The target is the minimal CRISPR polymerase domain-containing protein from an unclassified Flavobacterium.

Target sequence: MHNIYIRIDCDNVGDKIEFALYNDDPETAQKISDSIKINIKWLIDNMNQISKGKVLLIGSDDILFETNEEFFNIQKLENLRQEFFMKTNITLSIGVGISIIDALTNLNIAKISGKNRIILNRHSL

Starting minibinder sequence: QEERRRRMERRFRQLEEEAEEIIEEAKEEGDDDDFEIVFTFPDDDDDDFHVYADVYSDDGLVRRIN

Backbone model:
């Protein structure tokens, strides 16, 4: 039985905040920042609902989640990605692997490949 | 949405099975490489949206399964 690591990143949040600041609108930048905190809490709650695991890291617009093969379901994770967009208008890039480095690598692949996607790998021996 | 989820599940299982067949055939031919299957759930949310898989060996991409 393997642990499963899931790295989730909100797409383009820094760009949205920076755009507000370039328009001399720090109130909007702050509102976006506060909204992201709420959205991250929602995301953590839903990750806990779809799998039995724990959050290892919580960033301003990202998380690292740990679960295992028994409780991991890729279709539920894909549904969560869609639900998050429907609720927030923010897309997610997600990397999944059996190690933290695989999850980080797959997240980077997701971002380079166009964002708003899940990259998941498996090793076959 | 439930129909979309069921199609995704079937597609994912089909990809897993096909990737395993490719790897098994290579091993029967004496290939001792380590293999990796990379699944991509793309950004398209249309009903025709599809997951795909890439099978890698130590030498690079062996097969893309659409």
């Amino acid at each position: 039985m393997h642990n499963i690591y899931i790295r989730i990143d909100c797409d383009n949040v820094g760009d949205k905040i920076e755009f507000a600041l370039y328009n001399d609108d720090p109130e909007t930048a702050q509102k976006i920042s506060d909204s992201i905190k709420i959205n991250i809490k929602w995301l953590i709650d839903n990750m806990n609902q779809i799998s039995k695991g724990k959050v290892l890291l919580i960033g301003s617009d990202d998380i690292l989640f740990e679960t295992n093969e028994e409780f991991f379901n890729i279709q539920k994770l894909e549904n969560l990605r869609q639900e998050f967009f429907m609720k927030t208008n923010i897309t997610l890039s997600i990397g999944v692997g059996i190690s933290i480095i695989d999850a980080l690598t797959n997240l980077n692949i997701a971002k380079i490949s166009g964002k708003n996607r899940i990259i998941l790998n498996r090793h076959s021996l | 949405q439930e129909e979309r989820r069921r199609r995704m599940e079937r597609r994912f299982r089909q990809l897993e099975e096909e990737a395993e067949e490719i790897i098994e055939e290579a091993k029967e031919e004496g290939d001792d490489d380590d293999f990796e299957i990379v699944f991509t759930f793309p950004d398209d949310d249309d009903d025709d949206f599809h997951v795909y898989a890439d099978v890698y060996s130590d030498d690079g991409l062996v097969r893309r399964i659409n």

All structures and changes in binding described here are computational predictions, with no measurement to confirm them.

## Round 1: I37W+F39L+F41Y

In the I37W+F39L+F41Y variant, predicted recognition of the target is far poorer. In the starting design, these residues of the binder's first strand form backbone hydrogen bonds with target Arg122, Leu120 and Ile118, respectively. Binder Phe39 also packs against target Leu120 and Arg122, and Phe41 against target Ile74 and Ile118. The variant cannot be placed reliably, and no single mutation can be blamed.

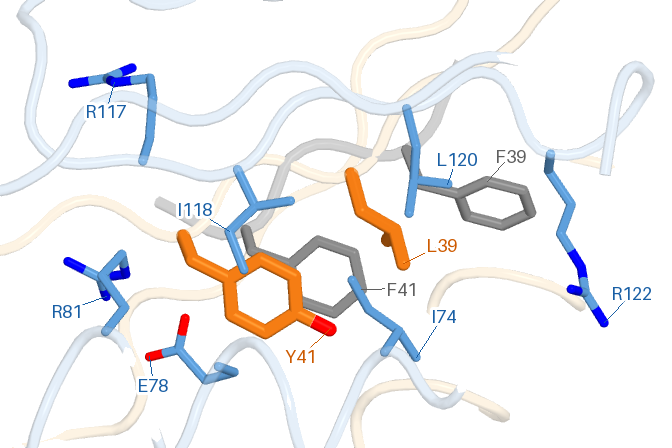
F41Y and F39L near target Ile74, Ile118, Leu120 and Arg122, with old side chains gray, new ones orange and target residues blue. Here and below, any dashes link polar atoms that lie close in one sampled model; the discussion ignores those that don't recur across predictions.

## Round 2: I37L

From what the model says, I37L likely weakens binding greatly. The backbone bond from binder Ile37 to target Arg122 should be open to leucine too, yet no dependable complex emerges. Isoleucine's beta-branched shape favors strands and may help hold this one in place.

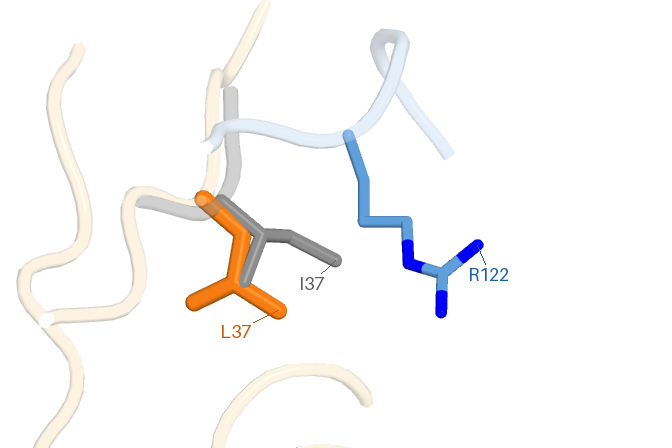
I37L beside target Arg122.

## Round 3: E9L+E36Q+V38A

Next to the parent sequence, the E9L+E36Q+V38A variant is predicted to bind much worse. Binder Glu9, in the first helix, rests against target Gln75. On the binder's strand, Glu36 hydrogen-bonds to target Asn121 and packs against it and His123, while Val38 only grazes the target. The variant's position is uncertain, leaving the cause open.

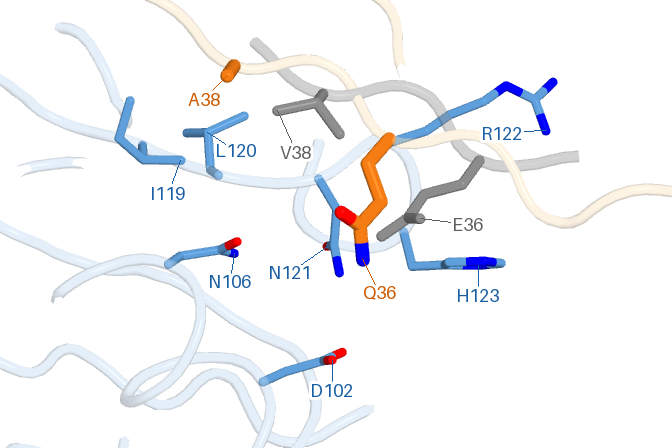
E36Q and V38A near target Ile119, Asn121 and His123.

## Round 4: D43P

D43P gives a better predicted binder and is carried forward. In the loop after the binder's first strand, Asp43 packs against target Asn116. Proline keeps that contact and adds target Arg117, although binder Pro42 loses its backbone hydrogen bond to target Arg81. The ring may steady the loop in a useful shape.

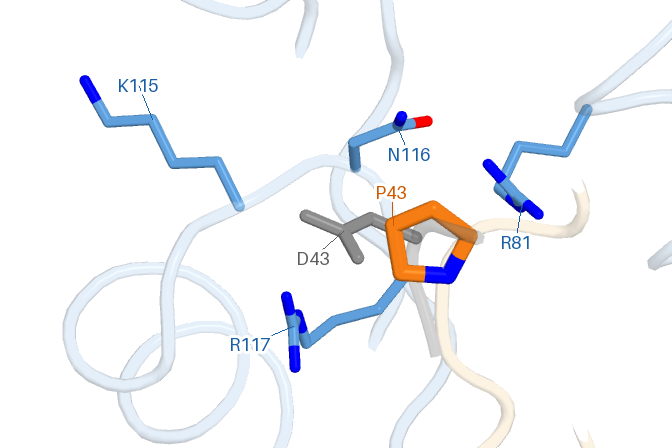
D43P near target Arg81, Asn116 and Arg117.

## Round 5: R4M+F12I+E20M

With R4M+F12I+E20M, modelled recognition falls sharply. All three lie in the binder's first helix, where Phe12 packs against target Ile74, Arg4 brushes target Gln82 and Glu20 has no stable partner. Losing the aromatic ring is a plausible cause, but it is not tested alone and the variant has no trustworthy pose.

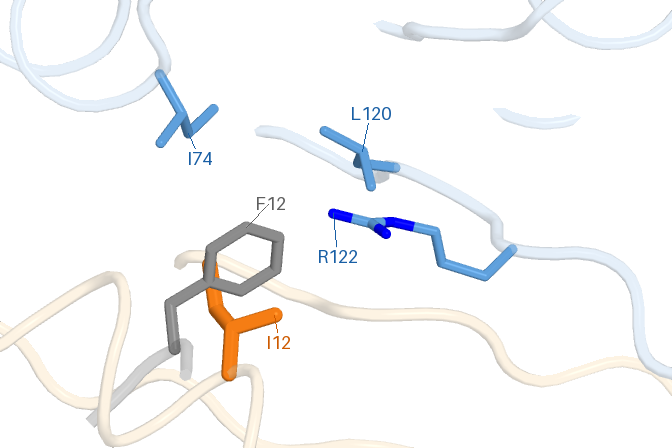
F12I near target Ile74, Leu120 and Arg122.

## Round 6: R5N+E20D+F49P

The model suggests that R5N+E20D+F49P enhances binding, and all three join the parent sequence. Binder Asn5 keeps arginine's packing against target Gln75 and adds a hydrogen bond to it. Binder Asp20 forms a salt bridge with target Arg122, which the longer glutamate does not sustain. In a binder loop, Pro49 gives up phenylalanine's faint contact with target Glu78.

The new polar pairings may outweigh the packing lost between binder Ile23 and target Ser124, and between binder Phe39 and target Arg122. Credit belongs to the set as a whole.

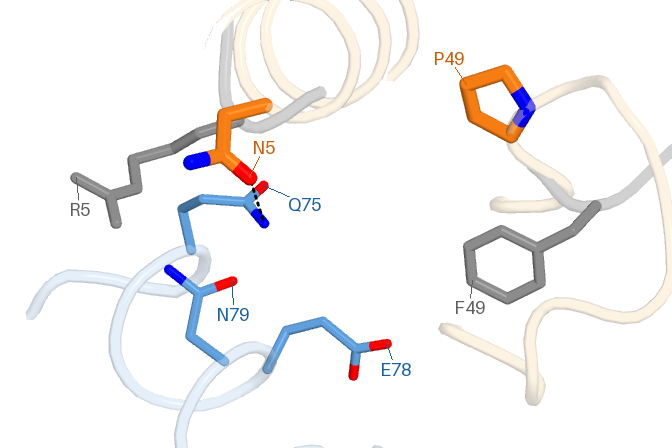
R5N and F49P near target Gln75, Glu78 and Asn79.

## Round 7: P42A

Compared with the parent sequence, the P42A variant is expected to bind better, and it is kept. Binder Pro42 only skims target Glu78, Arg81, Asn116 and Arg117. Alanine skims all but Asn116, and binder Pro43 stops packing against target Arg117. These contacts do not explain the gain; replacing one of two consecutive prolines may relax the loop.

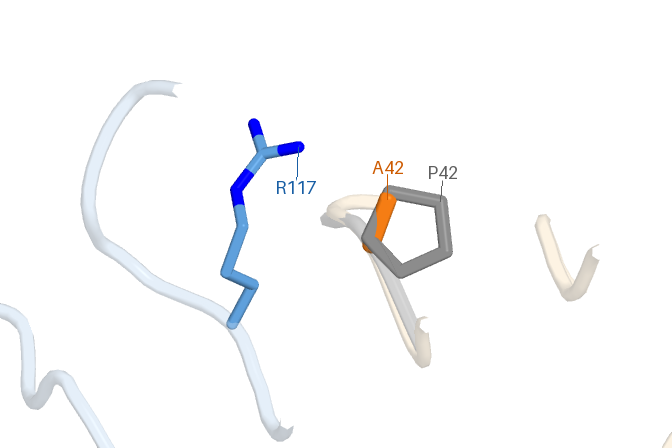
P42A beside target Arg117.

## Round 8: D20E+A42G+P43D

D20E+A42G+P43D yields a much worse predicted binder. Binder Glu20 loses the salt bridge to target Arg122, Gly42 remains peripheral, and Asp43 only brushes target Asn116 and Arg117. Binder Thr40 gains packing on target Arg117, while Met8 loses it on target Glu78. The missing bridge and a looser loop could both contribute.

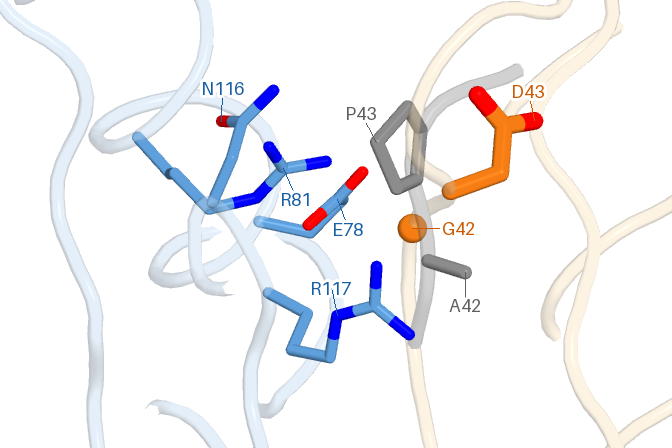
P43D and A42G near target Glu78, Arg81, Asn116 and Arg117.

## Round 9: F35N

In the F35N variant, computed recognition is poorer. Binder Phe35 makes a backbone hydrogen bond with target Ser124 at one end of the paired strands, whereas asparagine holds no lasting contact. Binder Met8 also loses packing on target Gln75 and Glu78, and Glu36 on target His123, though other contacts appear. Asparagine is a poor strand former, so this end may fray and shift the binder.

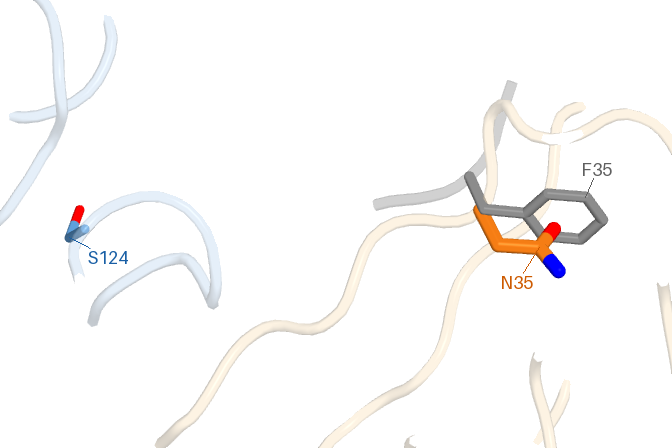
F35N beside target Ser124.

## Round 10: F12Y+V38T+A42G

By the model's account, F12Y+V38T+A42G likely diminishes binding a great deal. Binder Tyr12 still packs against target Ile74, Thr38 gains a hydrogen bond to target Asn121, and Gly42 stays marginal. Binder Thr40 and Pro43 both gain packing on target Arg117, so the contacts do not account for the drop. Gly42 also appears in round 8, which makes it suspect, but it is never isolated.

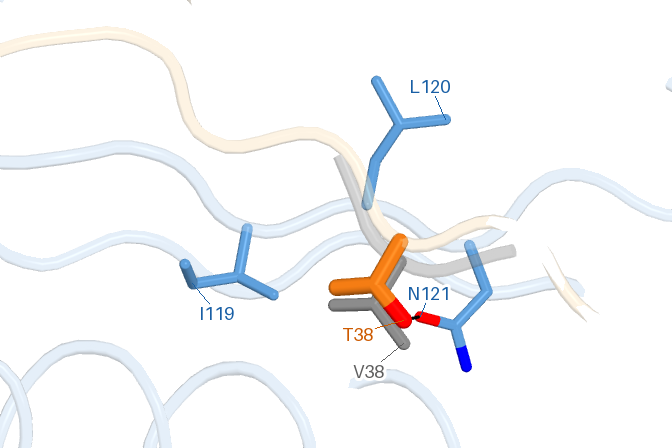
V38T near target Ile119, Leu120 and Asn121.

## Round 11: E9D

The E9D variant is predicted to bind about as well as the parent sequence, which stays unchanged. By now binder Glu9 makes only glancing contact with target Gln75, and aspartate does the same. Shortening a peripheral side chain while keeping its charge seems to matter little.

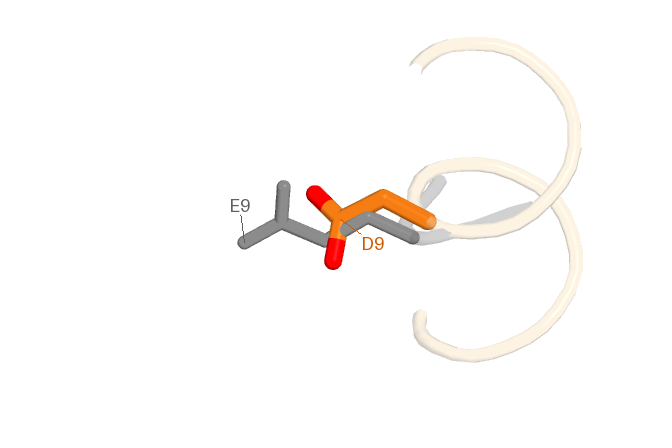
E9D, with no target residue close enough to be drawn.

## Round 12: I37E

I37E makes a worse binder in the prediction. Binder Glu37 retains the backbone bond to target Arg122 and adds both packing and a salt bridge with it, so the contacts alone would suggest a gain. Together with I37L, this hints that isoleucine's branched shape supports the strand in a way that an extra charge pair cannot replace.

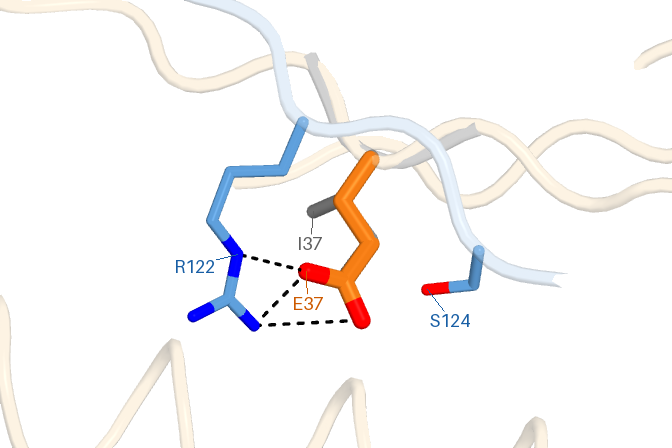
I37E near target Arg122 and Ser124.

## Round 13: A42I

With A42I, predicted recognition is much poorer. Isoleucine packs against target Arg117, which binder Ala42 only grazes, and the light contacts with target Glu78 and Arg81 disappear. Since alanine also outperforms proline, this loop position may accommodate a small side chain best.

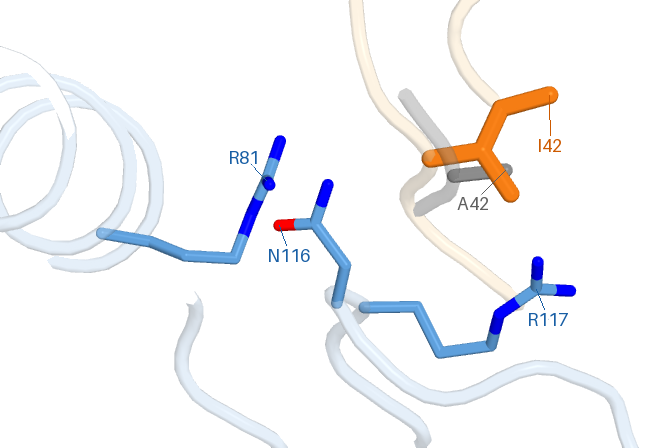
A42I near target Arg81, Asn116 and Arg117.

## Round 14: F41D

According to the model, F41D likely impairs binding severely. Binder Phe41 covers target Ile74 and Ile118 and bonds to the backbone of Ile118. With aspartate, no credible pose is found. A short, charged side chain probably cannot replace the ring on this hydrophobic patch, and nearby target Glu78 may repel it.

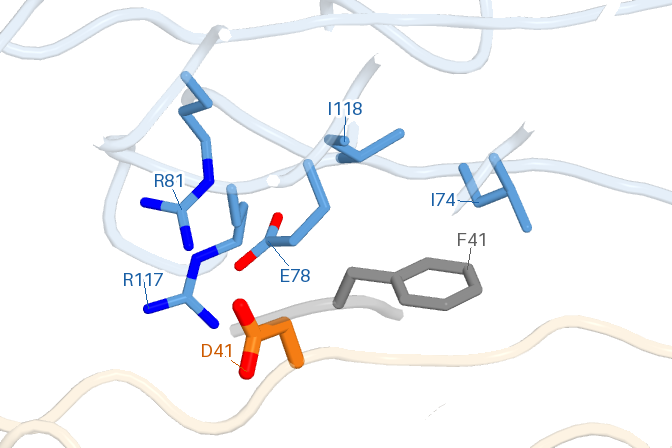
F41D, laid onto the parent's pose, near target Ile74, Glu78 and Ile118.

## Round 15: F39M

Against the parent sequence, the F39M variant is computed to bind far worse. Binder Met39 preserves both the backbone bond and the packing with target Leu120, while binder Glu36 loses its packing on target His123. That change seems small for so large a drop. A rigid, flat ring may fill the space better than a flexible chain.

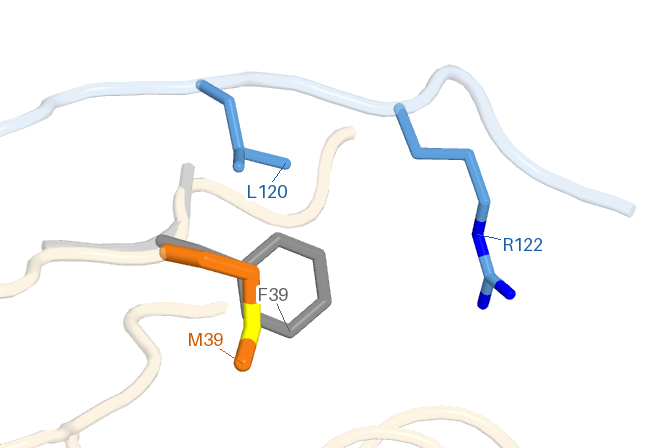
F39M near target Leu120 and Arg122.

## Round 16: Y52I+D54E+I65L

Y52I+D54E+I65L brings essentially no change in predicted binding and is not adopted. These positions lie on the binder's second and third strands, and their only contact, a slight one from Tyr52 to target Arg117, disappears. Binder Phe41 gains packing on target Glu78 as Met8 loses it, and Pro49 meets target Gln82. The mutated side chains appear to contribute little to the interface.

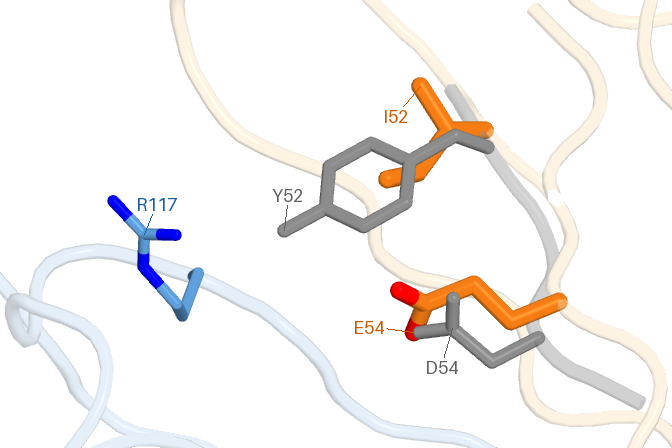
Y52I and D54E, with target Arg117.

## Round 17: P43T

In the P43T variant, modelled recognition is about the same, so proline stays. Where binder Pro43 packs against target Asn116, threonine hydrogen-bonds to that residue through the backbone and also bonds to target Arg81. The shifts at binder Met8, Phe41 and Pro49 from round 16 recur, and Thr40 packs on target Arg117. The new bonds may simply offset the loss of proline's rigidity.

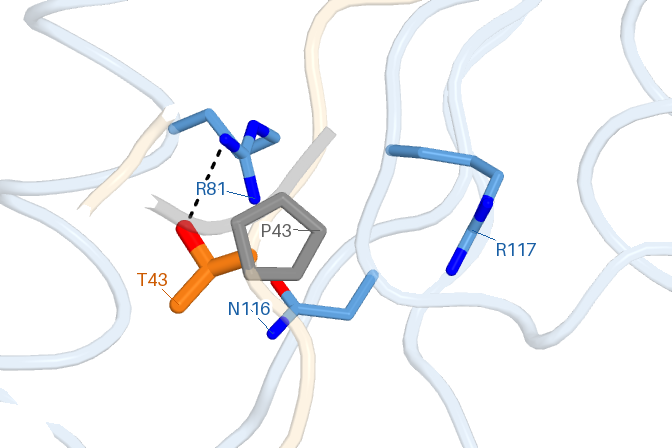
P43T near target Arg81, Asn116 and Arg117.

## Round 18: M8W

The model indicates that M8W likely reduces binding. Binder Met8 packs from the first helix against target Gln75 and Glu78. Tryptophan keeps these contacts and reaches target Ile74 as well, so lost contact is not the explanation. Its bulk may fit less comfortably between the helices.

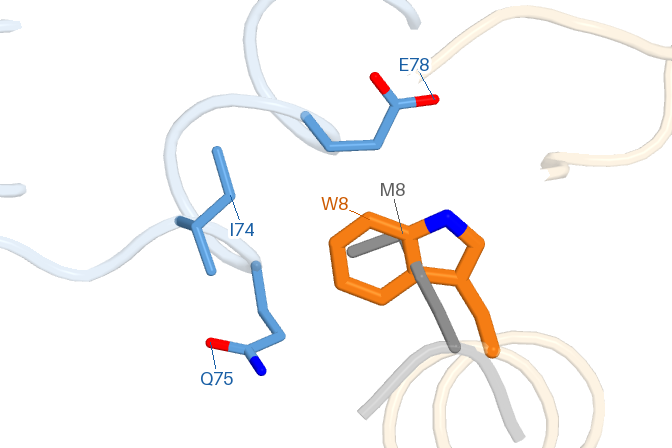
M8W near target Ile74, Gln75 and Glu78.

## What the predictions favor

The best design comes from round 7 and carries R5N+E20D+P42A+D43P+F49P. It is predicted to bind far better than the starting design, with a confidently modelled interface.

Final sequence: QEERNRRMERRFRQLEEEADEIIEEAKEEGDDDDFEIVFTFAPDDDDDPHVYADVYSDDGLVRRIN

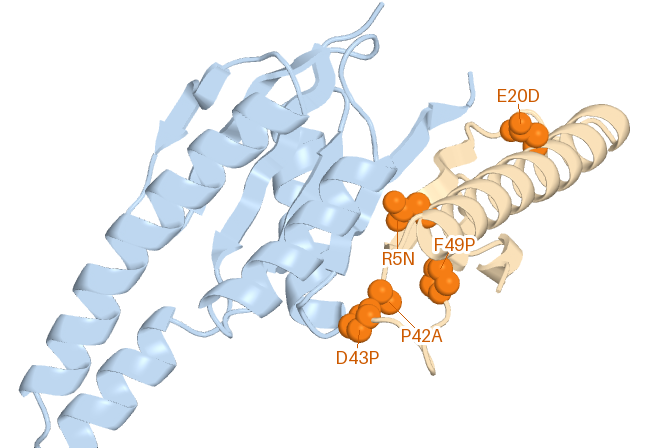
The final complex, with the target pale blue, the binder pale orange and side chains that differ from the start shown as orange spheres.

Above all, the predictions favor a binder strand that pairs with the target's strand, with binder Phe35, Ile37, Phe39 and Phe41 bonded to the backbones of target Ser124, Arg122, Leu120 and Ile118. They prefer phenylalanine at binder positions 35, 39 and 41 and isoleucine at 37; even conservative replacements at 37 and 39 are costly. In between, binder Glu36 engages target Asn121 and His123, and Thr40 packs against target Ile119.

On the binder's helix, the favored arrangement has Phe12 against target Ile74 and methionine, rather than tryptophan, at position 8. Around them, binder Asn5 hydrogen-bonds to target Gln75, Arg4 pairs with target Glu78 and Asp20 with target Arg122, though none of these polar contacts is tested alone. The binder's loop does best with a small alanine at 42 and proline or threonine at 43. Binder Asp44 remains close to the like-charged target Glu78, a possible liability that is untested, while positions 9, 52, 54 and 65 tolerate the modest changes tried.

The predictions argue against charge on the target's Ile74 and Ile118 patch, extra bulk at binder positions 8 and 42, and giving up a well-fitting strand residue for an added contact.